Interface mutations in a minibinder against Group-specific protein

Target, Group-specific protein: MKDIMKKVDLTDAKSSNLVALIYSNEVILVEDAFCPNEIKLKFNEIAILSAIKTAHIAKVSIRKELEALFHDTGVILVKQNVDYGSSQSITMHFEQFKKLQDEIEHLNKSM

Starting binder: MVRVSVLDKEGRIIKRYEIPYESFESTIKLVKKGIAEIRRTRERAKKEGVKNPERQFLIQIVIN

This is the structural model for those sequences.
Amino acid sequence: MKDIMKKVDLTDAKSSNLVALIYSNEVILVEDAFCPNEIKLKFNEIAILSAIKTAHIAKVSIRKELEALFHDTGVILVKQNVDYGSSQSITMHFEQFKKLQDEIEHLNKSM
Amino acid sequence: MVRVSVLDKEGRIIKRYEIPYESFESTIKLVKKGIAEIRRTRERAKKEGVKNPERQFLIQIVIN
Repeated sequence: MKDIMKKVDLTDAKSSNLVALIYSNEVILVEDAFCPNEIKLKFNEIAILSAIKTAHIAKVSIRKELEALFHDTGVILVKQNVDYGSSQSITMHFEQFKKLQDEIEHLNKSM
Repeated sequence: MVRVSVLDKEGRIIKRYEIPYESFESTIKLVKKGIAEIRRTRERAKKEGVKNPERQFLIQIVIN
């Protein structure tokens, strides 16, 4: 089992509990409401998404099962679960996304 | 493969760039090139009197 380098609370007044579990080269986003959602992102995937945020409206196929939709107030990550024929989504407002980016940047500078 | 496309609302391709996936740096460079292109596309539309030009165009990025 990988050791968690940092756990970041991204919960805000408008969301369910949202936590980022930061590992050495990836992040697992966990939204623990009535249906727990987990979405994994590599650090370079987050960097690519960070470069896009100023585009206003964007659709990103990060990989086959994972898409990011950017809109006026935030980003929606949509993960298709092929084995169960279902989808999971996690919505981050831009303020939550910025907090995640800042924490990853801070960790990278400490390394 | 990394592909970056600027599309209109109907999904028509205005501009498309494509490179083989070789590195994170080359991927980021292509993404930034696409962002510059959609910004230029929106500015042209604004000068032509298009309302809400930010909403008339979409950037699409595919990473394989």

All structures and binding effects described here are computed rather than measured, and would need experimental confirmation.

Trial 1. The starting design, the initial reference, receives two mutations: arginine 55 to valine and isoleucine 63 to leucine. Loop residue Arg55 touches target Ile57 and forms a salt bridge with target Asp72, while strand residue Ile63 contacts target Ile48 and shares backbone hydrogen bonding with target Ser61. The predicted effect is that binding gets much weaker. No reliable bound arrangement emerges, and the mutations' effects cannot be separated.

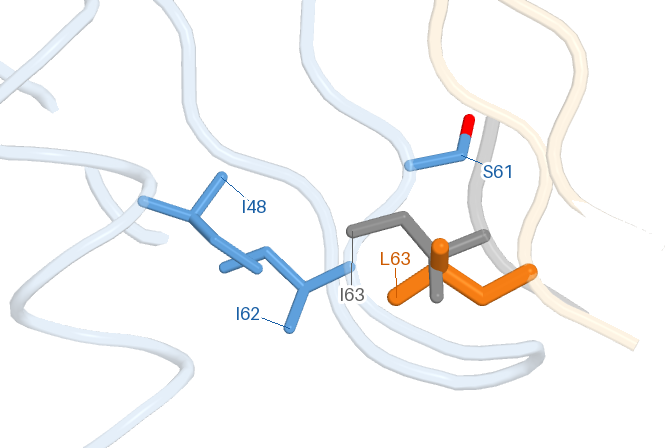
Isoleucine 63 to leucine, overlaid on the reference pose, with the old side chain gray, the new orange, and target Ile48, Ser61 and Ile62 blue. Dashes in these pictures mark polar contacts in a single prediction; the text goes by what most predictions agree on, which may be fewer bonds.

Trial 2. The binder mutations are arginine 42 to lysine and isoleucine 61 to glutamate. Helix residue Arg42 hydrogen-bonds to the backbone of target Ala55; strand residue Ile61 rests against target Ile52 and Val60 and pairs with the backbone of target Lys59 and Ser61. Together they make for a far worse predicted binder. Its placement is uncertain, but a charge among nonpolar side chains may contribute.

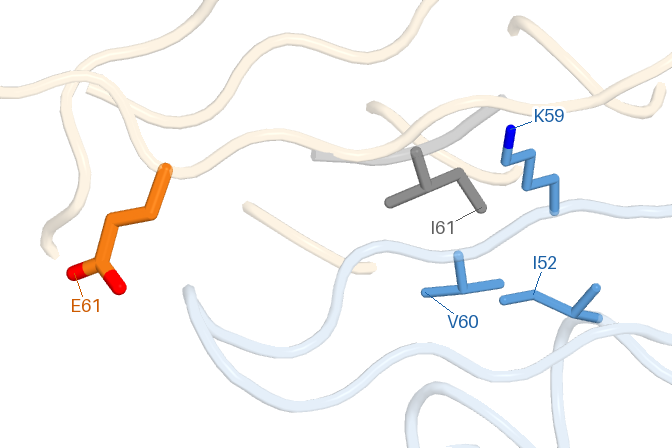
Isoleucine 61 to glutamate, overlaid on the reference pose beside target Ile52, Lys59 and Val60.

Trial 3. Binder isoleucine 63, which lies against target Ile48, changes to lysine. Incorporating this mutation is predicted to reduce affinity. The new contacts are unresolved, though a charged amine probably suits this hydrophobic surface poorly.

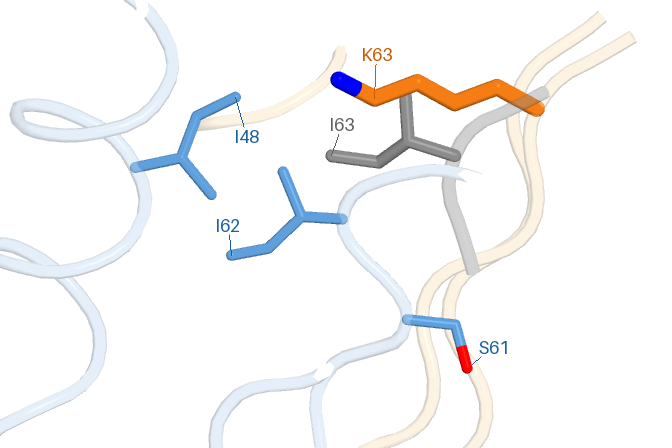
Isoleucine 63 to lysine, overlaid on the reference pose beside target Ile48, Ser61 and Ile62.

Trial 4. Binder isoleucine 61, seated on target Ile52 and Val60, changes to tryptophan. The variant's affinity is estimated to be far lower than that of the reference. No dependable complex is obtained; the indole may be too bulky to let the strands pair.

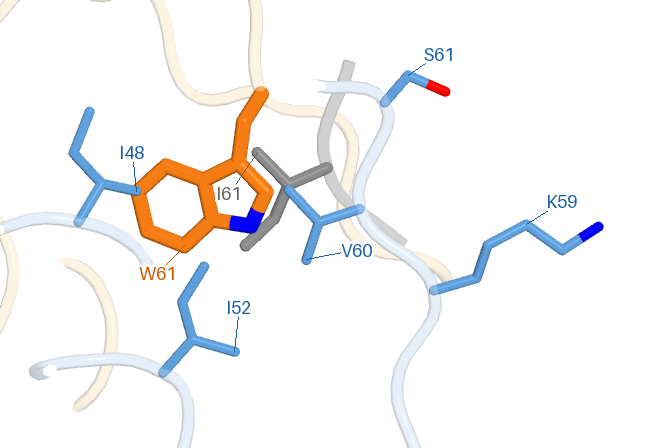
Isoleucine 61 to tryptophan, with target Ile48, Ile52 and Val60.

Trial 5. The same binder residue, isoleucine 61, changes to glutamine. The predicted effect is much weaker binding. The bound geometry is uncertain, but an amide presumably replaces hydrocarbon poorly against target Ile52 and Val60, even without a charge.

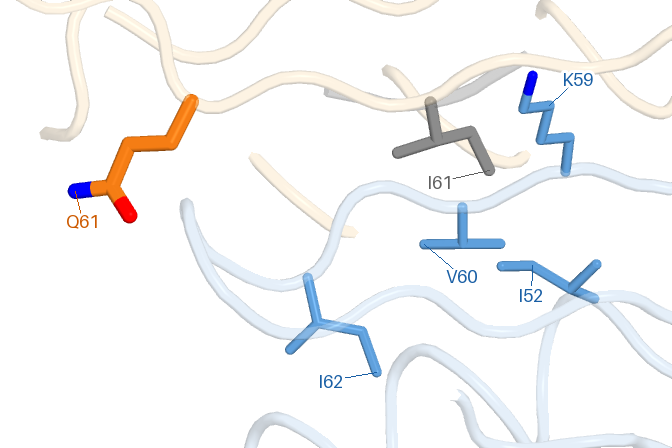
Isoleucine 61 to glutamine, overlaid on the reference pose beside target Ile52, Lys59 and Val60.

Trial 6. Binder arginine 55, the partner of target Asp72, changes to proline, and isoleucine 63, on target Ile48, to tyrosine. The pair makes for a worse predicted binder. It cannot be placed reliably, and the lost charge, a constrained loop or the larger ring could be responsible.

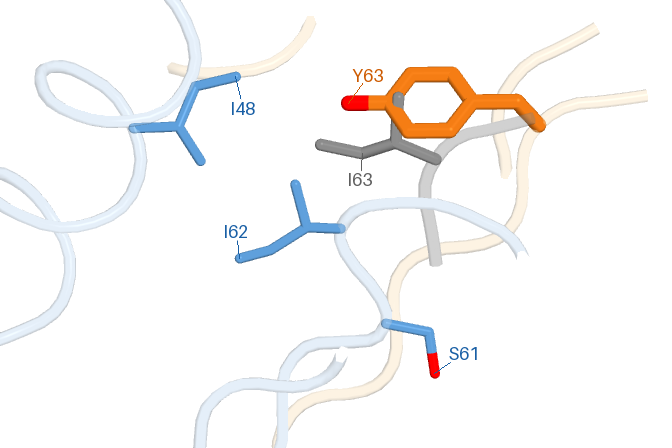
Isoleucine 63 to tyrosine, overlaid on the reference pose beside target Ile48, Ser61 and Ile62.

Trial 7. Binder isoleucine 59 changes to tryptophan. This strand residue touches target Ala58 and pairs with the backbone of target Ile57 and Lys59. Incorporating tryptophan is expected to reduce affinity. Its contacts are uncertain, but the large ring may crowd the paired strands.

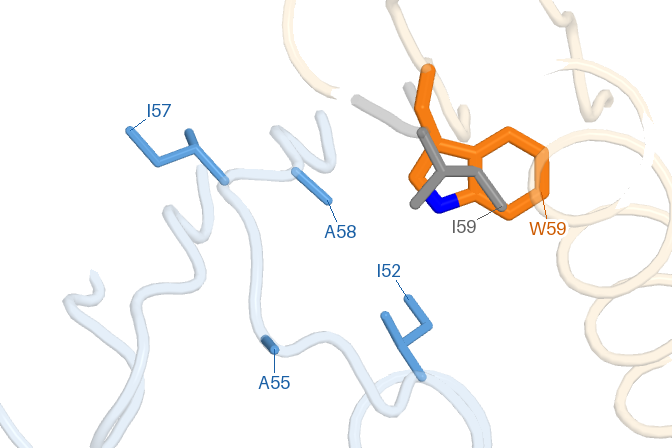
Isoleucine 59 to tryptophan, with target Ile52, Ala55, Ile57 and Ala58.

Trial 8. In the binder helix, phenylalanine 24 changes to leucine and arginine 42 to proline. Phe24 touches target Asn44 and Ala47, and Arg42 bonds to target Ala55. Affinity is estimated to be lower than that of the reference. No clear binding mode results; proline may distort the helix, although neither mutation is tested alone.

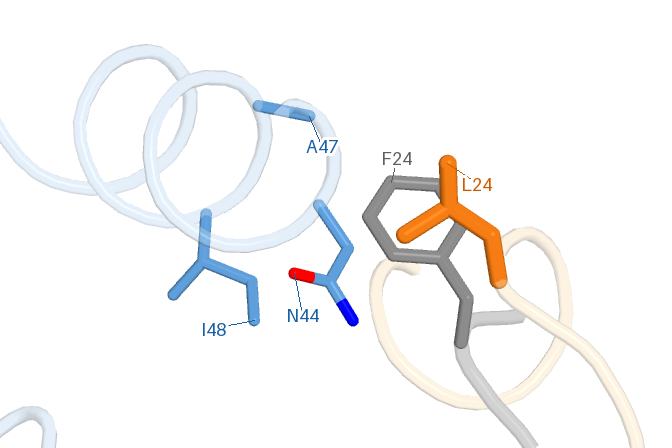
Phenylalanine 24 to leucine, with target Asn44, Ala47 and Ile48.

Trial 9. The binder strand changes from isoleucine 59 to methionine, isoleucine 61 to asparagine and valine 62 to arginine. The first touches target Ala58, the second Ile52 and Val60, and the third Ser61. The expected effect is that binding gets far weaker. The complex is poorly defined, and a polar residue 61 might suffice to explain the loss, as in trial 5.

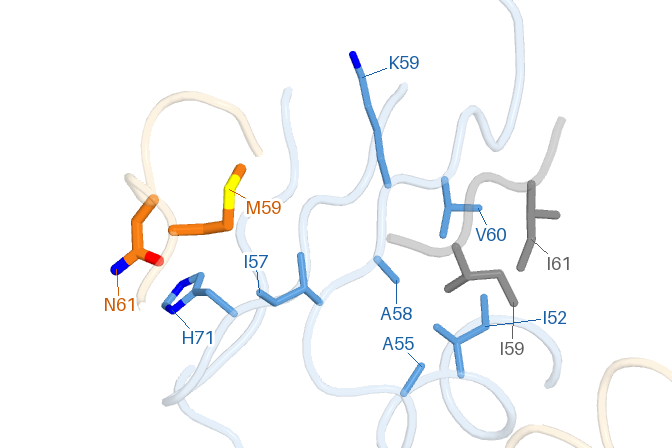
Isoleucine 61 to asparagine and isoleucine 59 to methionine, overlaid on the reference pose beside target Ile52, Ala58 and Val60.

Trial 10. Binder isoleucine 59, next to target Ala58, changes to leucine. This makes for a better predicted binder, which becomes the reference. Leu59 keeps that contact and the backbone pairing, while binder Thr27 loses contact with target Ile48. The contacts do not explain the gain; leucine's more distant branch point may fit better.

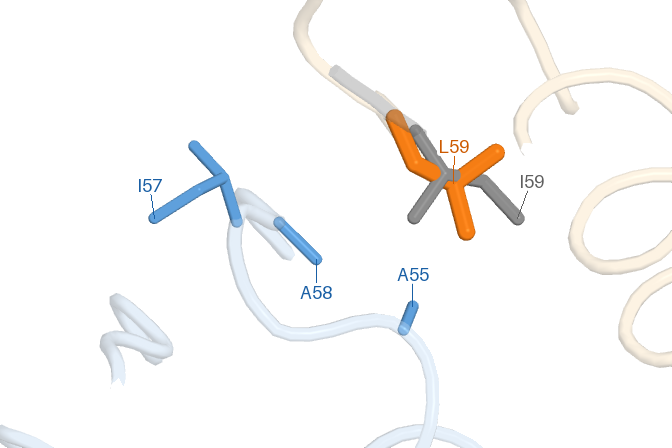
Isoleucine 59 to leucine, with target Ala55, Ile57 and Ala58.

Trial 11. Binder isoleucine 61, on target Ile52 and Val60, changes to valine. Incorporating valine is predicted to boost affinity, and it is carried forward. Val61 preserves these contacts and the strand pairing, and binder Leu59 now reaches target Ala55. A slightly smaller nonpolar side chain may let the strand settle closer.

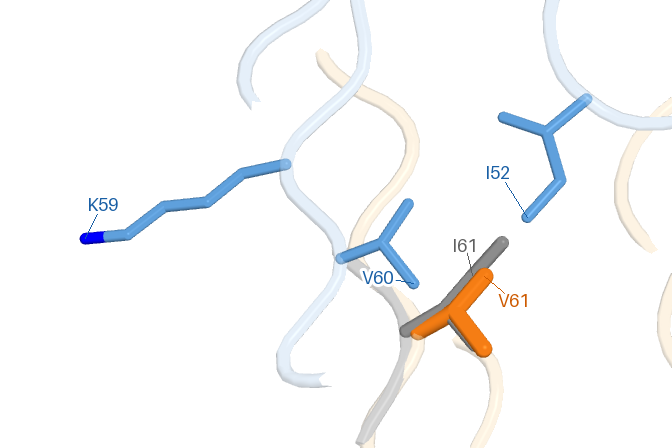
Isoleucine 61 to valine, with target Ile52, Lys59 and Val60.

Trial 12. Binder arginine 55 changes to methionine and leucine 58 to histidine. Arg55 pairs with target Asp72, and strand residue Leu58 lies across target Ile57, Ala58 and Lys59. Affinity is estimated to be far below that of the reference. Met55 makes no persistent target contact and His58 only grazes target Lys59, so both the lost salt bridge and the lost packing may matter.

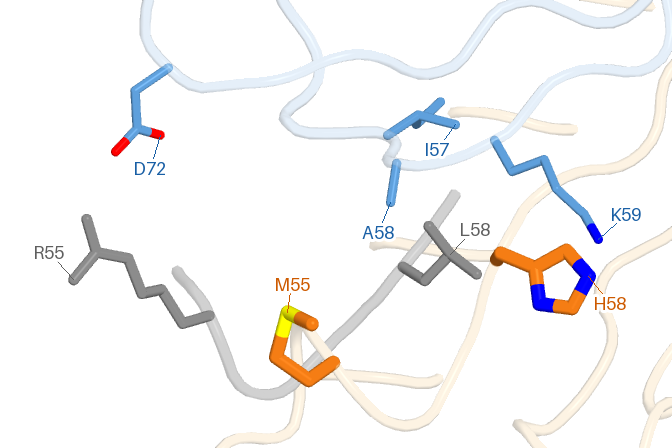
Leucine 58 to histidine and arginine 55 to methionine, with target Ile57, Ala58, Lys59 and Asp72.

Trial 13. Binder leucine 58, which covers target Ile57 through Lys59, changes to methionine, and glutamine 60, which brushes target Lys59, to aspartate. The predicted effect is stronger binding, and both mutations join the reference. The contacts are essentially unchanged. Methionine's flexibility or aspartate's attraction to the lysine could help, but neither is isolated.

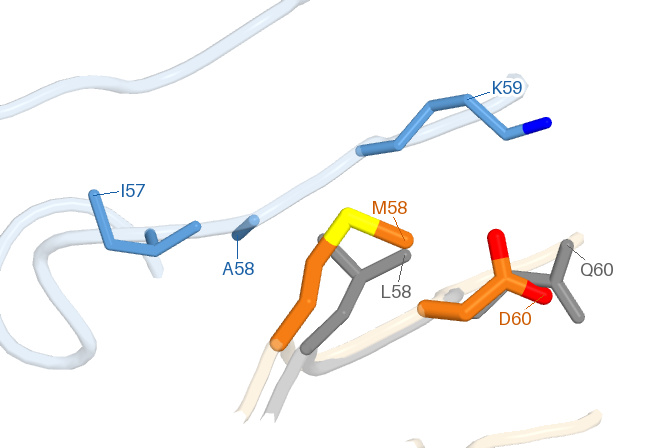
Leucine 58 to methionine and glutamine 60 to aspartate, with target Ile57, Ala58 and Lys59.

Trial 14. Binder arginine 42, bonded to target Ala55, changes to phenylalanine, and isoleucine 63, against target Ile48, to threonine. These make for a much worse predicted binder. Its position is unresolved; phenylalanine cannot supply the side-chain hydrogen bond and threonine offers less nonpolar surface, so either may contribute.

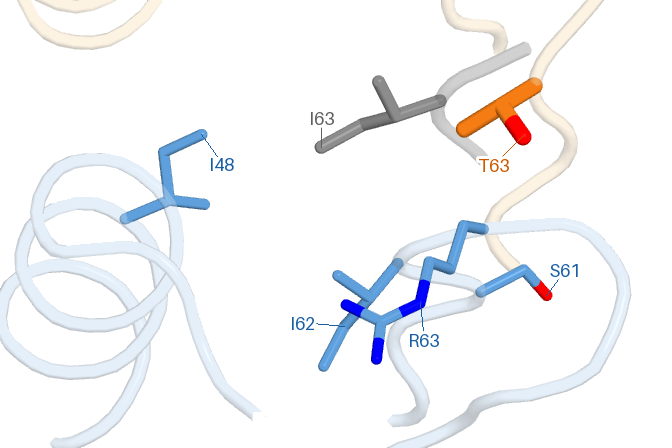
Isoleucine 63 to threonine, overlaid on the reference pose beside target Ile48, Ser61 and Ile62.

Trial 15. Binder methionine 58, spanning target Ile57, Ala58 and Lys59, changes to isoleucine. Incorporating this mutation is expected to reduce affinity. Ile58 retains only target Ile57, suggesting that a side chain branched near the backbone covers this stretch less well than methionine or leucine.

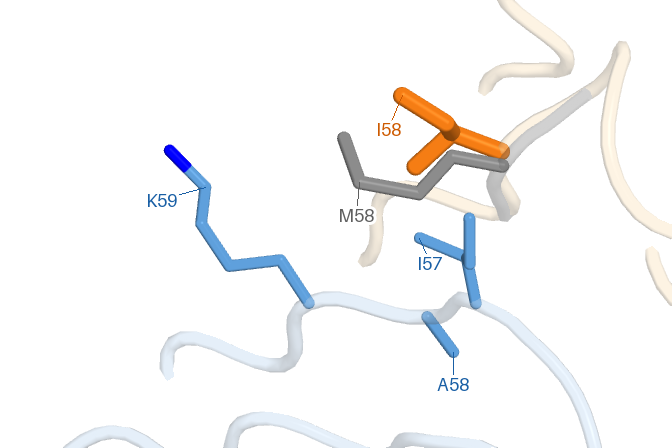
Methionine 58 to isoleucine, with target Ile57, Ala58 and Lys59.

Trial 16. Binder arginine 39, a helix residue hydrogen-bonded to target Thr54, changes to valine. Affinity is estimated to be close to that of the reference, which is retained. Val39 has no lasting target contact, so the hydrogen bond probably adds little.

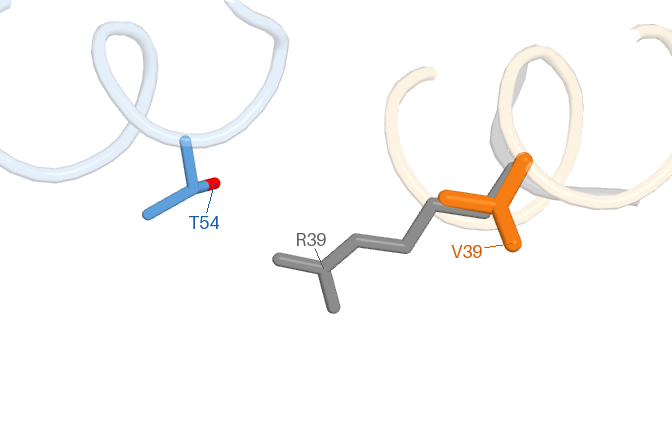
Arginine 39 to valine, with target Thr54.

Trial 17. The binder mutations are phenylalanine 24 to alanine, isoleucine 38 to leucine and aspartate 60 to glutamate. Phe24 contacts target Asn44, Ala47 and Ile48, helix residue Ile38 skims target Ala55 and Ile57, and Asp60 brushes target Lys59. The expected effect is that binding gets stronger, and all three are kept. Ala24 retains target Asn44 and Ile48, Leu38 rests on target Ala55, and Glu60 remains peripheral. Binder Thr27 regains target Ile48 and binder Ile28 adds target Ala47 and Ala51, although Leu59 loses target Ala58. The helix may sit closer, but no single mutation can be credited.

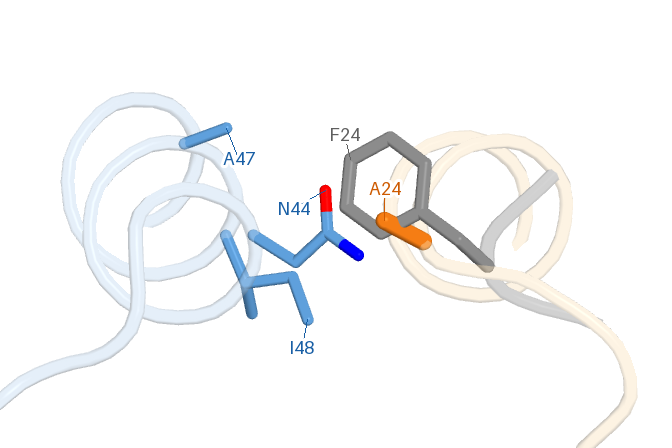
Phenylalanine 24 to alanine, with target Asn44, Ala47 and Ile48.

Trial 18. Binder alanine 24, on target Asn44 and Ile48, changes to phenylalanine, and leucines 38 and 59, both on target Ala55, to isoleucine. Together these make for a far worse predicted binder. Phe24 adds target Ala47 and Ile59 adds target Ile52, but Ile38 has no stable contact. Binder Thr27, Ile28 and Val31 lose target Ile48, Ala47 and Ala51, respectively, suggesting that local gains come at the expense of packing along the helix.

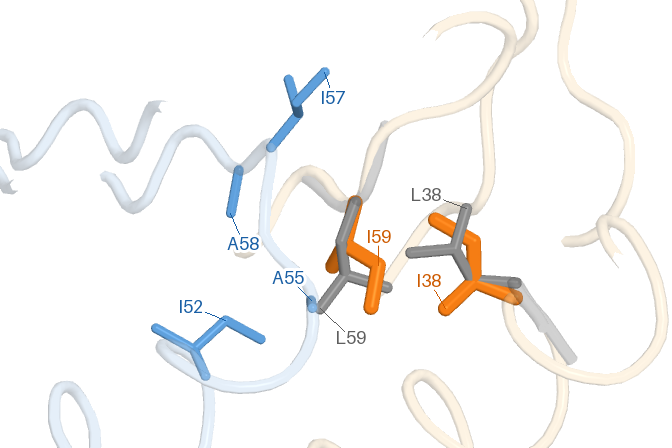
Leucines 59 and 38 to isoleucine, with target Ile52, Ala55, Ile57 and Ala58.

The best design, from trial 17, is predicted to bind far better than the start: MVRVSVLDKEGRIIKRYEIPYESAESTIKLVKKGIAELRRTRERAKKEGVKNPERQFMLEVVIN

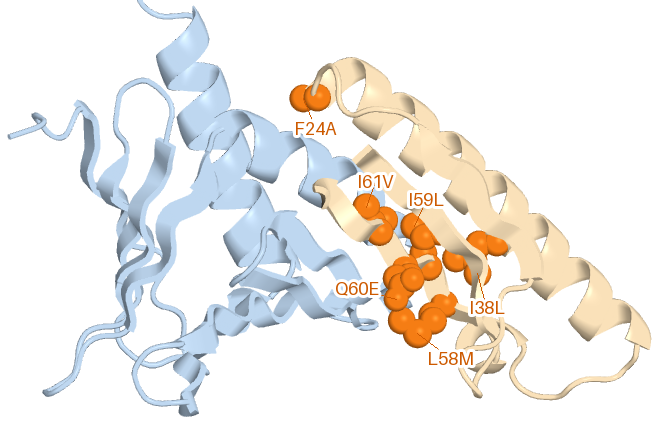
The final complex, with the target pale blue, the binder pale orange and side chains differing from the start as orange spheres.

The predictions favor a binder strand whose residues 59, 61 and 63 pair with the backbone of target Ile57, Lys59 and Ser61 and carry moderately sized aliphatic side chains: leucine, valine and isoleucine, respectively. Beside them, binder Met58 covers the target strand, accompanied by an acidic residue 60 whose separate contribution is untested.

They also favor a helix lying against target Ile48, Ala51, Ile52 and Ala55 through binder Ala24, Thr27, Ile28, Val31 and Leu38. Binder Arg42 and Arg55 appear worth keeping for their bonds to target Ala55 and Asp72, although they change only alongside other mutations, whereas Arg39 seems dispensable. The predictions disfavor tryptophan at binder positions 59 and 61, polar or charged residues at 61, lysine at 63 and isoleucine at 58.